# Designing a minibinder against UPF0122 protein DEW35_01085

The target is UPF0122 protein DEW35_01085 from an Oscillospiraceae bacterium.

Target sequence: MAEKNLLLGSLNDVYGEFLSDKQRRIVSAYYDEDLSLAEIAENENITRQAVLDLIKRASAKLNGLEKKYGYLDKFLSLKALSEKVKSGDKTALRKMLDIIDDI

Starting binder: MDEEEEREKERRAFFRRGRPVIEIFFDAIYSYAGDTEGGERFRKILRAFLERAMEYLEKMSSANSSEQRKYYKELIKEELRELVEAVMRQ

Structure prediction before any mutation:
């Protein structure tokens, strides 16, 4: 895999409670810990193909949740606005309040 | 999945989303306040607001109904609005 989608680790942080414990653990191992499919398969005592299938299904669910709710996008917007506040633009605080009305 | 397991998962998900929001606000405002003498007093006030917001978040995460969760969610939002208005008045 030429590039892992670093966003999926963040999606797992936001939505992981909607996944099974096994799905959440394997997604974290793959995207956060950068373990190979072979290493995960060995650790979980399943085949590499089973790991890949599980990651694909979990990733599809995480992406679907973000399409529906947009919570990661809102958190990233809050972080960006918070950096503006830290640099002296306190008017960004009101924009942050507008975002939390949707959370 | 039984109702208790589902409720527990909702509590964990809710705590995970709410805590970072509160922390982002307080970190931004805390950093903004600076190290002046007025900034020190403001930071003490901010910590008190943070403690109340985190208490409401914990009550929200342990609530048994969506109505109770909504009540504490609105209390957290009110605390944040008051804090922002205090900053804007400086």
């Amino acid at each position: 895999m030429a590039e892992k989608n670093l966003l999926l680790g963040s999606l797992n942080d936001v939505y992981g409670e909607f996944l099974s414990d096994k799905q959440r653990r394997i997604v974290s191992a793959y995207y956060d810990e950068d373990l190979s499919l072979a290493e995960i398969a060995e650790n979980e005592n399943i085949t590499r193909q089973a790991v890949l299938d599980l990651i694909k299904r979990a990733s599809a669910k995480l992406n679907g949740l973000e399409k529906k709710y947009g919570y990661l996008d809102k958190f990233l917007s809050l972080k960006a606005l918070s950096e503006k506040v830290k640099s002296g633009d306190k008017t960004a605080l009101r924009k942050m309040l507008d975002i939390i009305d949707d959370i | 999945m039984d109702e208790e397991e589902e409720r527990e998962k909702e509590r964990r998900a809710f705590f995970r989303r709410g805590r970072p929001v509160i922390e982002i606000f307080f970190d931004a405002i805390y950093s903004y306040a600076g190290d002046t003498e007025g900034g020190e007093r403001f930071r003490k006030i901010l910590r008190a607001f943070l403690e109340r917001a985190m208490e409401y978040l914990e009550k929200m995460s342990s609530a048994n109904s969506s109505e109770q969760r909504k009540y504490y969610k609105e209390l957290i939002k009110e605390e944040l609005r008051e804090l922002v208005e205090a900053v804007m008045r400086q």

All structures and outcomes below are computational predictions, and none has been confirmed by experiment.

## Round 1

The starting binder is the first baseline, the best design so far. Glu23Asp shortens an acidic residue in its first helix that has no steady contact with the target. Predicted binding is essentially unchanged, and the baseline stands. Asp23 also stays clear of the target, which probably explains the indifference.

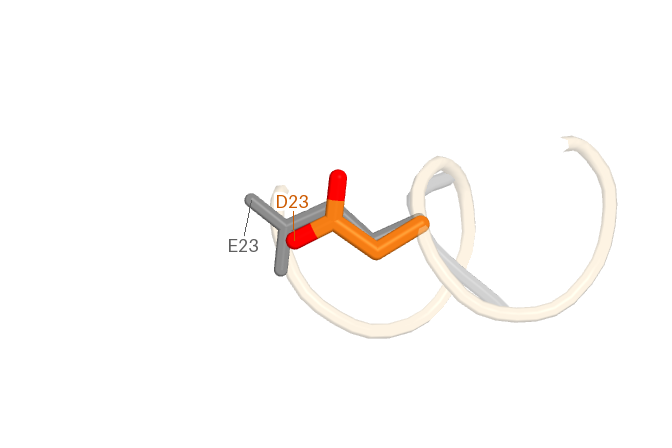
Glu23Asp, with no target residue near enough to draw; close-ups show the old side chain in gray, the new one in orange and target residues in blue. Only one of the repeated predictions is pictured each time, with dashes for its possible hydrogen bonds; the text counts only contacts that most of the models share.

## Round 2

Ala28Tyr places a large ring where the binder's methyl group rests against target Ser82 and Val85. The mutation is predicted to destabilize the complex severely and is discarded. No reliable binding arrangement emerges, suggesting that tyrosine cannot fit where the helices approach so closely.

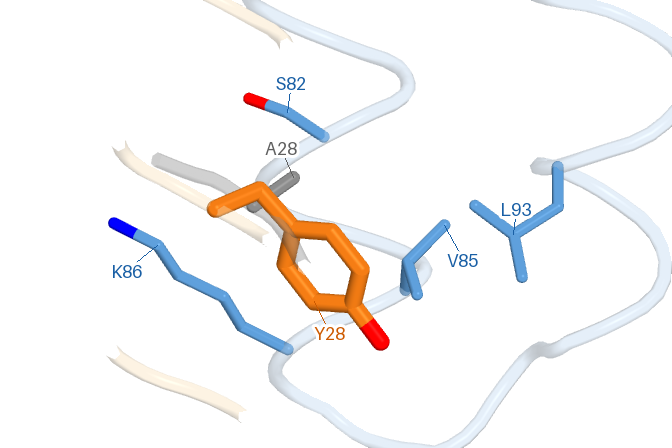
Ala28Tyr with target Ser82, Val85, Lys86 and Leu93.

## Round 3

Glu58Ala removes a charge from the binder's second helix, at a position without steady target contact. The complex is predicted to be about as stable as before, so the baseline stays. Ala58 makes no contact either, and the loss of a hydrogen bond from binder Arg16 to the target's Asp13 backbone appears to cost little.

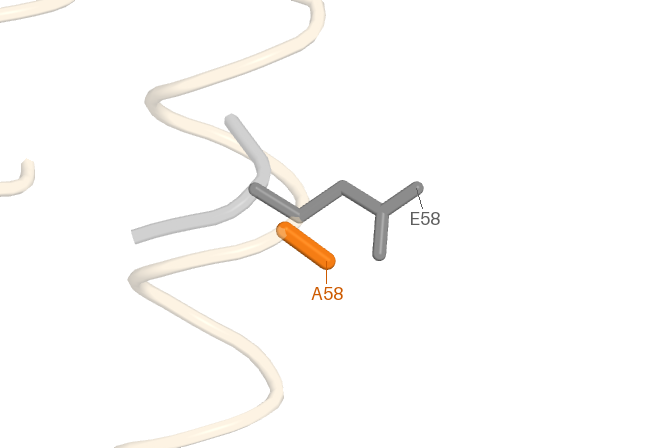
Glu58Ala, with no target residue near enough to draw.

## Round 4

Phe14Leu, Pro20Ala and Lys77Met are made together. Binder Phe14 and Pro20 lack steady contacts, while Lys77 lies against target Ile100 and hydrogen-bonds to the backbone of Ile100 and Asp101.

The combination is predicted to strengthen binding and becomes the baseline. Leu14 remains uninvolved, Ala20 meets target Phe75, and Met77 packs against Ile100 and Asp101 without the hydrogen bonds. Removing proline may regularize the first helix, and methionine may suit the nonpolar Ile100, but the contributions cannot be separated.

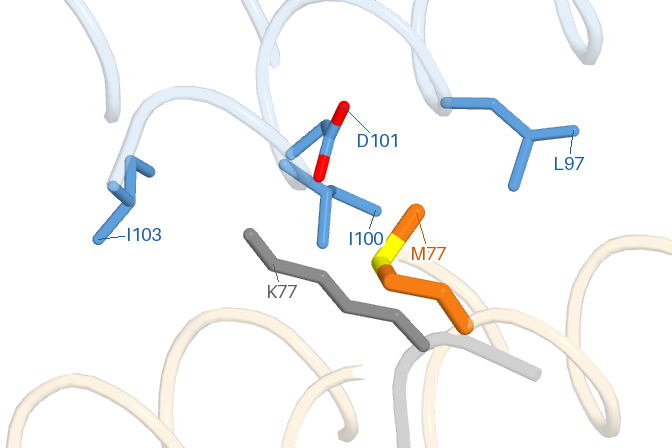
Lys77Met with target Leu97, Ile100, Asp101 and Ile103.

## Round 5

Next come Glu10Phe, Arg16Lys and Phe25Val. Binder Glu10 grazes target Phe18, Arg16 hydrogen-bonds to the Asp13 backbone near the like-charged Arg24, and Phe25 covers Leu93, Met96, Leu97 and Ile100.

Predicted binding holds level, and none is kept. Phe10 finds no steady partner, Lys16 behaves like arginine, and Val25 only brushes target Met96 and Ile100. The contacts do not explain why giving up so much nonpolar packing is tolerated.

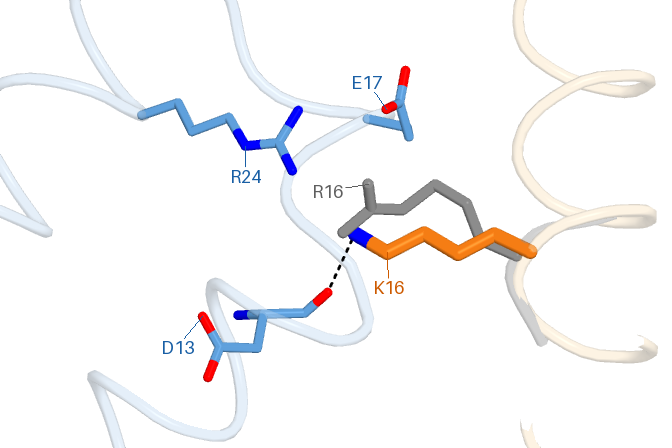
Arg16Lys with target Asp13, Glu17 and Arg24.

## Round 6

Val21Ala trims a binder side chain that touches target Phe75, Leu78, Ile100 and Ile103. This variant is predicted to bind better and becomes the baseline.

Ala21 retains only Ile100 and Ile103, but binder Ala28 now reaches target Met96, Met77 reaches Leu97, and Tyr32 hydrogen-bonds to the Lys90 backbone. The smaller residue may let the helices settle more comfortably against the target.

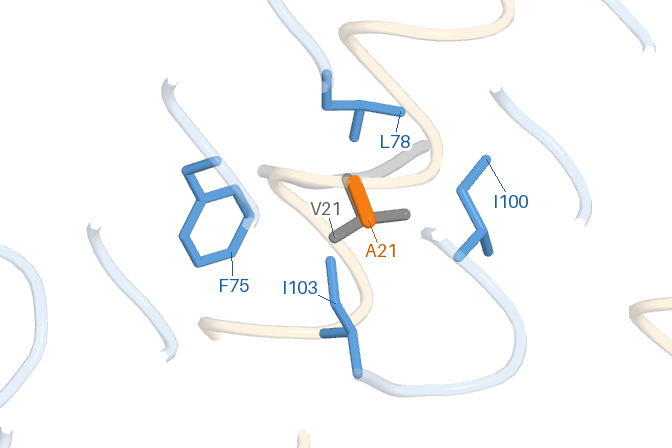
Val21Ala with target Phe75, Leu78, Ile100 and Ile103.

## Round 7

This round combines Arg17Leu, Ile24Tyr, Phe25Trp and Val87Gln. Binder Arg17 touches target Tyr71, Phe75 and Ile103; Ile24 touches Leu78 and Lys79; and Phe25 touches Leu93, Leu97 and Ile100. Val87 packs against Lys90 and Leu93, with a backbone hydrogen bond to Lys90.

The set is predicted to weaken binding and is dropped. Leu17 adds target Lys74, but Tyr24 leaves Leu78 for Phe75 and Ser82, and both Trp25 and Gln87 lose Leu93. Poorer coverage of these target leucines may be responsible.

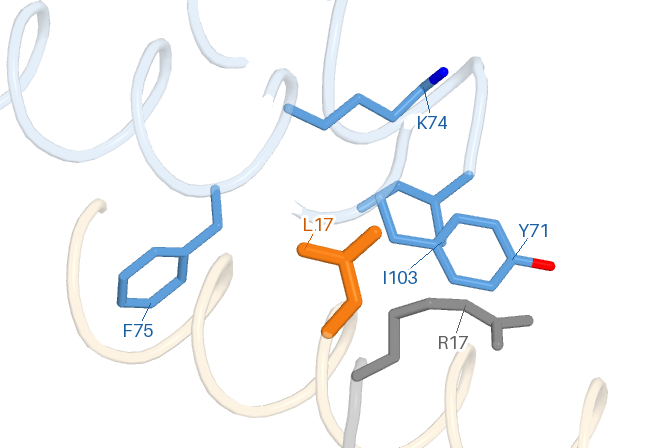
Arg17Leu with target Tyr71, Lys74, Phe75 and Ile103.

## Round 8

The mutations are Glu10Met, Ala13Val, Ser31Ala and Lys73Phe. Binder Glu10 skims target Phe18, Ala13 contacts Glu17 and Phe18, Ser31 contacts Lys86, and Lys73 lies against Asp101 and hydrogen-bonds to its backbone.

The variant is predicted to bind worse, leaving the baseline in place. Met10 packs on target Phe18, Tyr69 and Tyr71, and Ala31 keeps Lys86, but Val13 makes only glancing contacts and Phe73 loses the hydrogen bond. Binder Arg17 and Ala21 also lose target Ile103, hinting that the first helix sits less well.

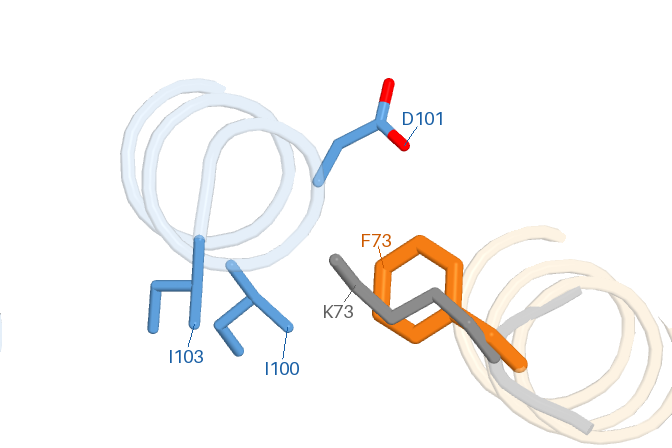
Lys73Phe with target Ile100, Asp101 and Ile103.

## Round 9

Ala13Leu accompanies Lys73Ile, Leu80Val and Val87Glu. In the baseline, binder Ala13 meets target Glu17 and Phe18, Lys73 meets Asp101, Leu80 meets Leu97 and Ile100, and Val87 meets Lys90 and Leu93.

These changes are predicted to destabilize the complex greatly and are rejected. Leu13 reaches target Val14, Tyr15, Phe18, Tyr69 and Tyr71, but Ile73 and Glu87 have no steady contacts and Val80 scarcely reaches Leu97. Lost packing along the binder's third helix probably outweighs any gain on the first.

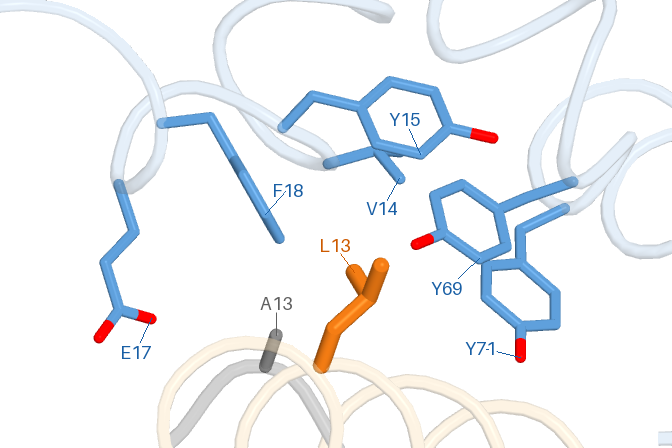
Ala13Leu with target Val14, Tyr15, Glu17, Phe18, Tyr69 and Tyr71.

## Round 10

Arg17Ile, Ile24Ser and Met77Tyr alter binder residues that respectively contact target Tyr71, Phe75 and Ile103; Leu78 and Lys79; and Leu97, Ile100 and Asp101.

Together they are predicted to weaken binding sharply, and the baseline stands. Ile17 gains target Val14 but loses Phe75, Ser24 makes only faint contacts, and Tyr77 loses Ile100. Binder Ala21 also parts from target Ile100 and Ile103, so a loosened hydrophobic center is the likely cause.

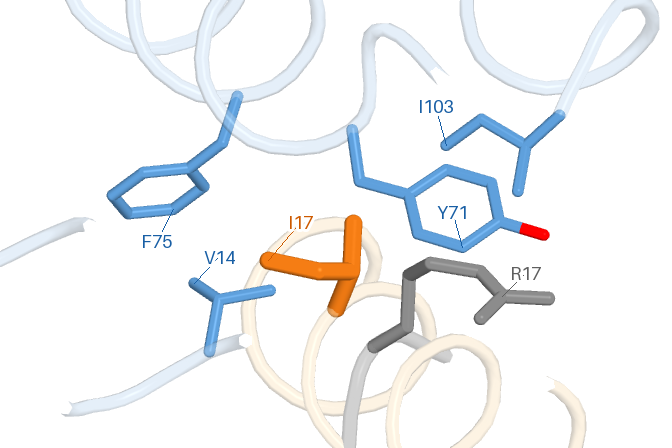
Arg17Ile with target Val14, Tyr71, Phe75 and Ile103.

## Round 11

Ala20Ser, Ile24Glu and Phe25His introduce polar side chains. The original binder residues lie against target Phe75, against Leu78 and Lys79, and against Leu93, Leu97 and Ile100, respectively.

This design is predicted to bind far worse and is set aside. It has no reliable modelled arrangement, so its contacts are unknown. Burying polar groups on a largely nonpolar surface would plausibly cost hydration with little return.

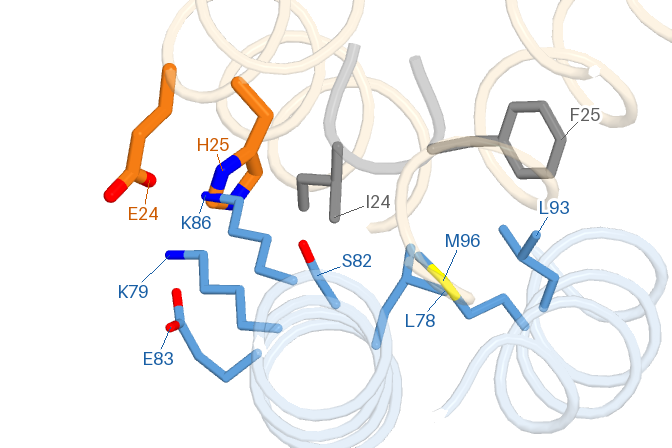
Ile24Glu and Phe25His, laid onto the baseline's pose, with target Leu78, Lys79, Ser82, Glu83, Lys86, Leu93 and Met96.

## Round 12

Here the binder receives Glu10Asp, Lys73Ala, Met77Glu and Arg81Ser. Its Glu10 grazes target Phe18, Lys73 engages Asp101, Met77 spans Leu97, Ile100 and Asp101, and Arg81 rests on Leu97.

The mutations are predicted to destabilize the complex and are not retained. Asp10 changes little, Ala73 loses contact, and Ser81 just brushes target Leu97. Glu77 gives up methionine's packing and puts a negative charge near target Asp101, a likely source of repulsion.

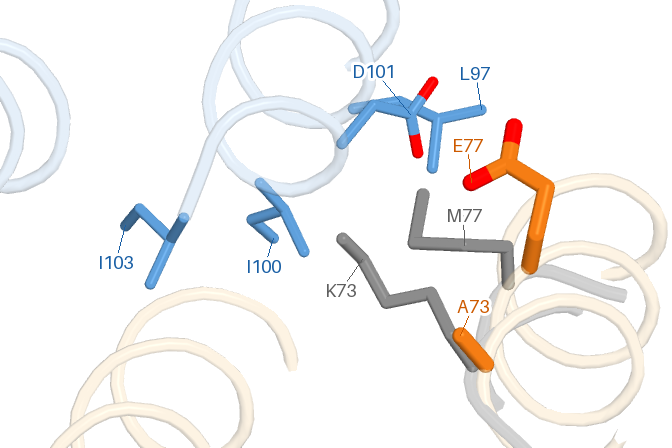
Met77Glu and Lys73Ala with target Leu97, Ile100, Asp101 and Ile103.

## Round 13

Ser31Asp, Lys73Trp and Leu80Ile replace binder residues touching target Lys86, Asp101, and the Leu97 and Ile100 pair, respectively. Predicted binding is comparable, so the baseline remains.

Asp31 stays against target Lys86, Ile80 keeps only Leu97, and Trp73 moves onto Ile100. The tryptophan may compensate for the packing lost at position 80.

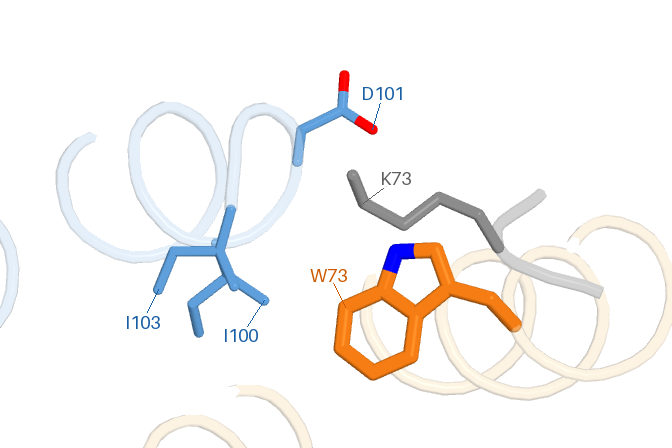
Lys73Trp with target Ile100, Asp101 and Ile103.

## Round 14

Arg17Tyr, Gly18Met, Ile24Val and Arg47Glu are introduced together. Binder Arg17 contacts target Tyr71, Phe75 and Ile103, and Ile24 contacts Leu78 and Lys79. Gly18 and Arg47 have no steady partners.

The set is predicted to stabilize the complex and becomes the baseline. Tyr17 adds target Lys74 and Leu78 to arginine's contacts, Met18 reaches Ile103, and Val24 adds Phe75, while Glu47 remains outside the interface. Fuller coverage of this aromatic and aliphatic patch probably helps, although no mutation can be credited alone.

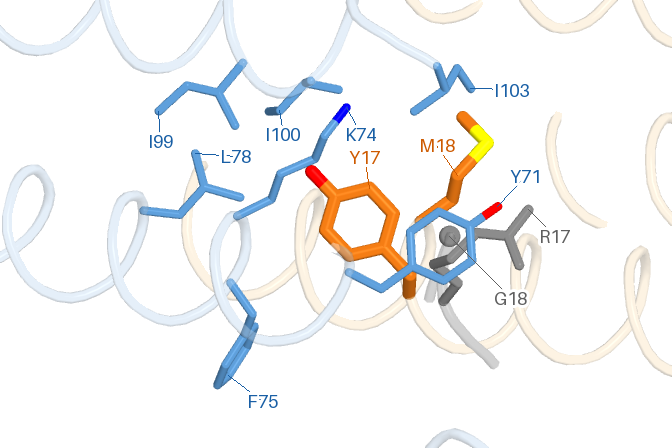
Arg17Tyr and Gly18Met with target Tyr71, Lys74, Phe75, Leu78, Ile99, Ile100 and Ile103.

## Round 15

Ala28Val modestly enlarges the binder residue facing target Ser82 and Val85. It is predicted to leave binding much the same, and alanine stays.

Val28 additionally touches target Lys86 and Met96, while binder Ser31 loses Lys86 and Tyr32 loses Gly88. The site apparently has room for valine, though not for the tyrosine of round 2.

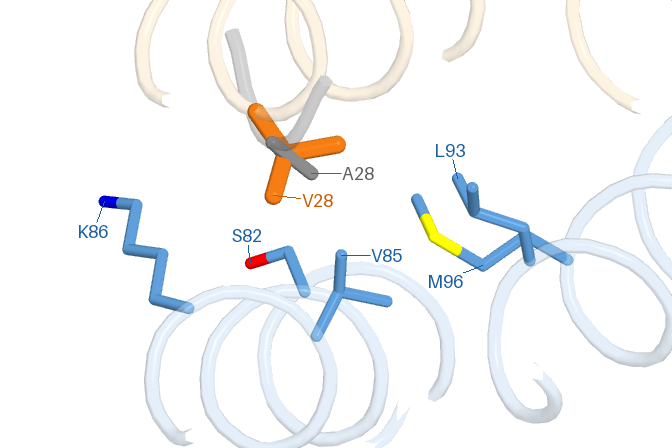
Ala28Val with target Ser82, Val85, Lys86, Leu93 and Met96.

## Round 16

This variant carries Glu10Lys, Tyr17Phe, Ala20Lys and Phe25Tyr. Binder Glu10 now touches target Phe18 and hydrogen-bonds to Tyr69, Tyr17 covers the patch around Phe75, Ala20 touches Phe75, and Phe25 spans Leu93, Met96, Leu97 and Ile100.

It is predicted to bind worse and is discarded. Lys10 loses target Phe18 and the hydrogen bond, and Phe17 loses Leu78. Lys20 and Tyr25 keep the old contacts but bring polar groups to nonpolar surfaces. Any of these changes could contribute.

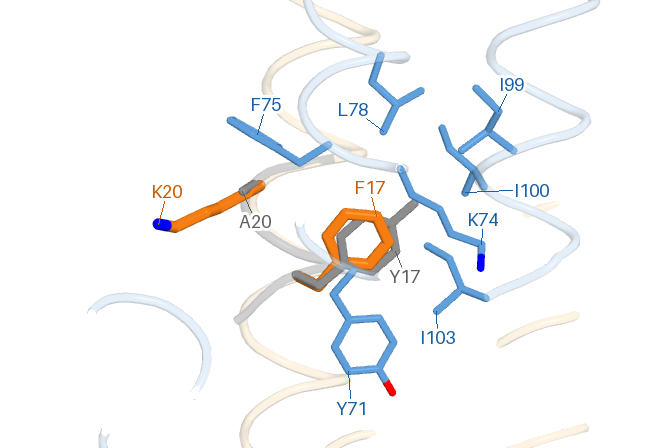
Tyr17Phe and Ala20Lys with target Tyr71, Lys74, Phe75, Leu78, Ile99, Ile100 and Ile103.

## Round 17

Lys73Glu is combined with Arg81Lys and Gln90Glu. Binder Lys73 touches target Ile103 and forms a salt bridge and hydrogen bond with Asp101. Arg81 skims Leu97 and Asp101, and Gln90 skims Lys90.

Predicted stability hardly changes, and the baseline is kept. Glu73 retains only target Ile103, Lys81 packs on Leu97, and Glu90 still grazes Lys90. The salt bridge therefore seems dispensable in this setting.

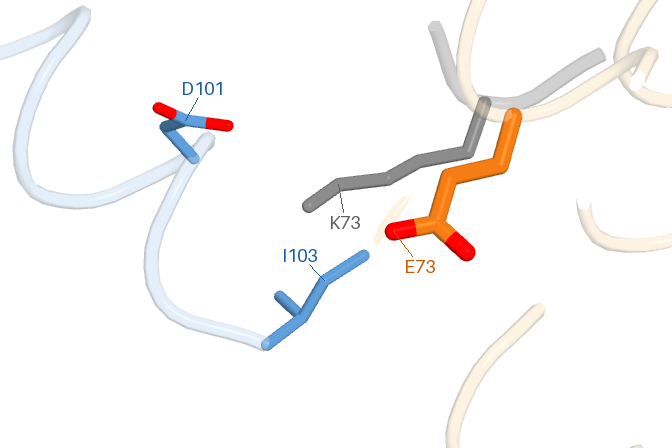
Lys73Glu with target Asp101 and Ile103.

## The resulting design

The best design comes from round 14 and is predicted to bind far better than the starting binder. It carries Phe14Leu, Pro20Ala, Lys77Met, Val21Ala, Arg17Tyr, Gly18Met, Ile24Val and Arg47Glu.

Final binder: MDEEEEREKERRALFRYMRAAIEVFFDAIYSYAGDTEGGERFRKILEAFLERAMEYLEKMSSANSSEQRKYYKELIMEELRELVEAVMRQ

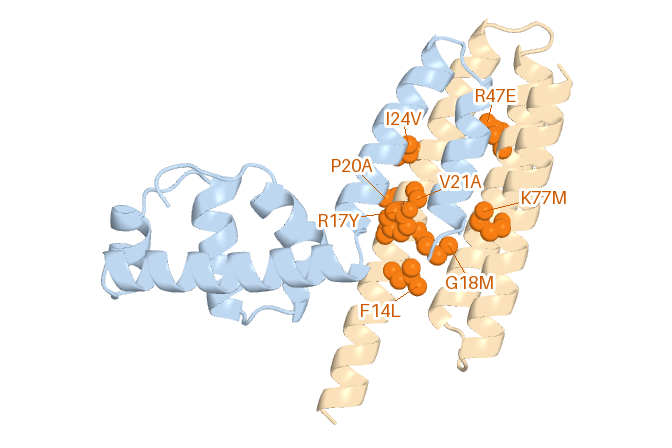
The final complex, with the target in pale blue, the binder in pale orange and side chains that differ from the start as orange spheres.

## What the predictions favor

The predictions favor a largely nonpolar face formed by the binder's first and third helices. Binder Tyr17, Met18 and Val24 cover the target patch of Tyr71, Phe75, Leu78 and Ile103. Binder Phe25, Met77, Leu80, Val84 and Val87 cover target Leu93, Met96, Leu97 and Ile100. Most evidence comes from combined mutations, so individual preferences are tentative, and one variant tolerates valine at position 25.

Small residues suit binder positions 13, 20, 21 and 28. The clearest evidence is that alanine outperforms valine at 21, while 28 accepts alanine or valine but not tyrosine. Binder positions 23 and 58 tolerate the changes tried, and the charge at 73 appears negotiable.

The changes to avoid are bulk at the tight positions, polar replacements at binder positions 20, 24, 25 and 87, and an acid at 77 beside target Asp101.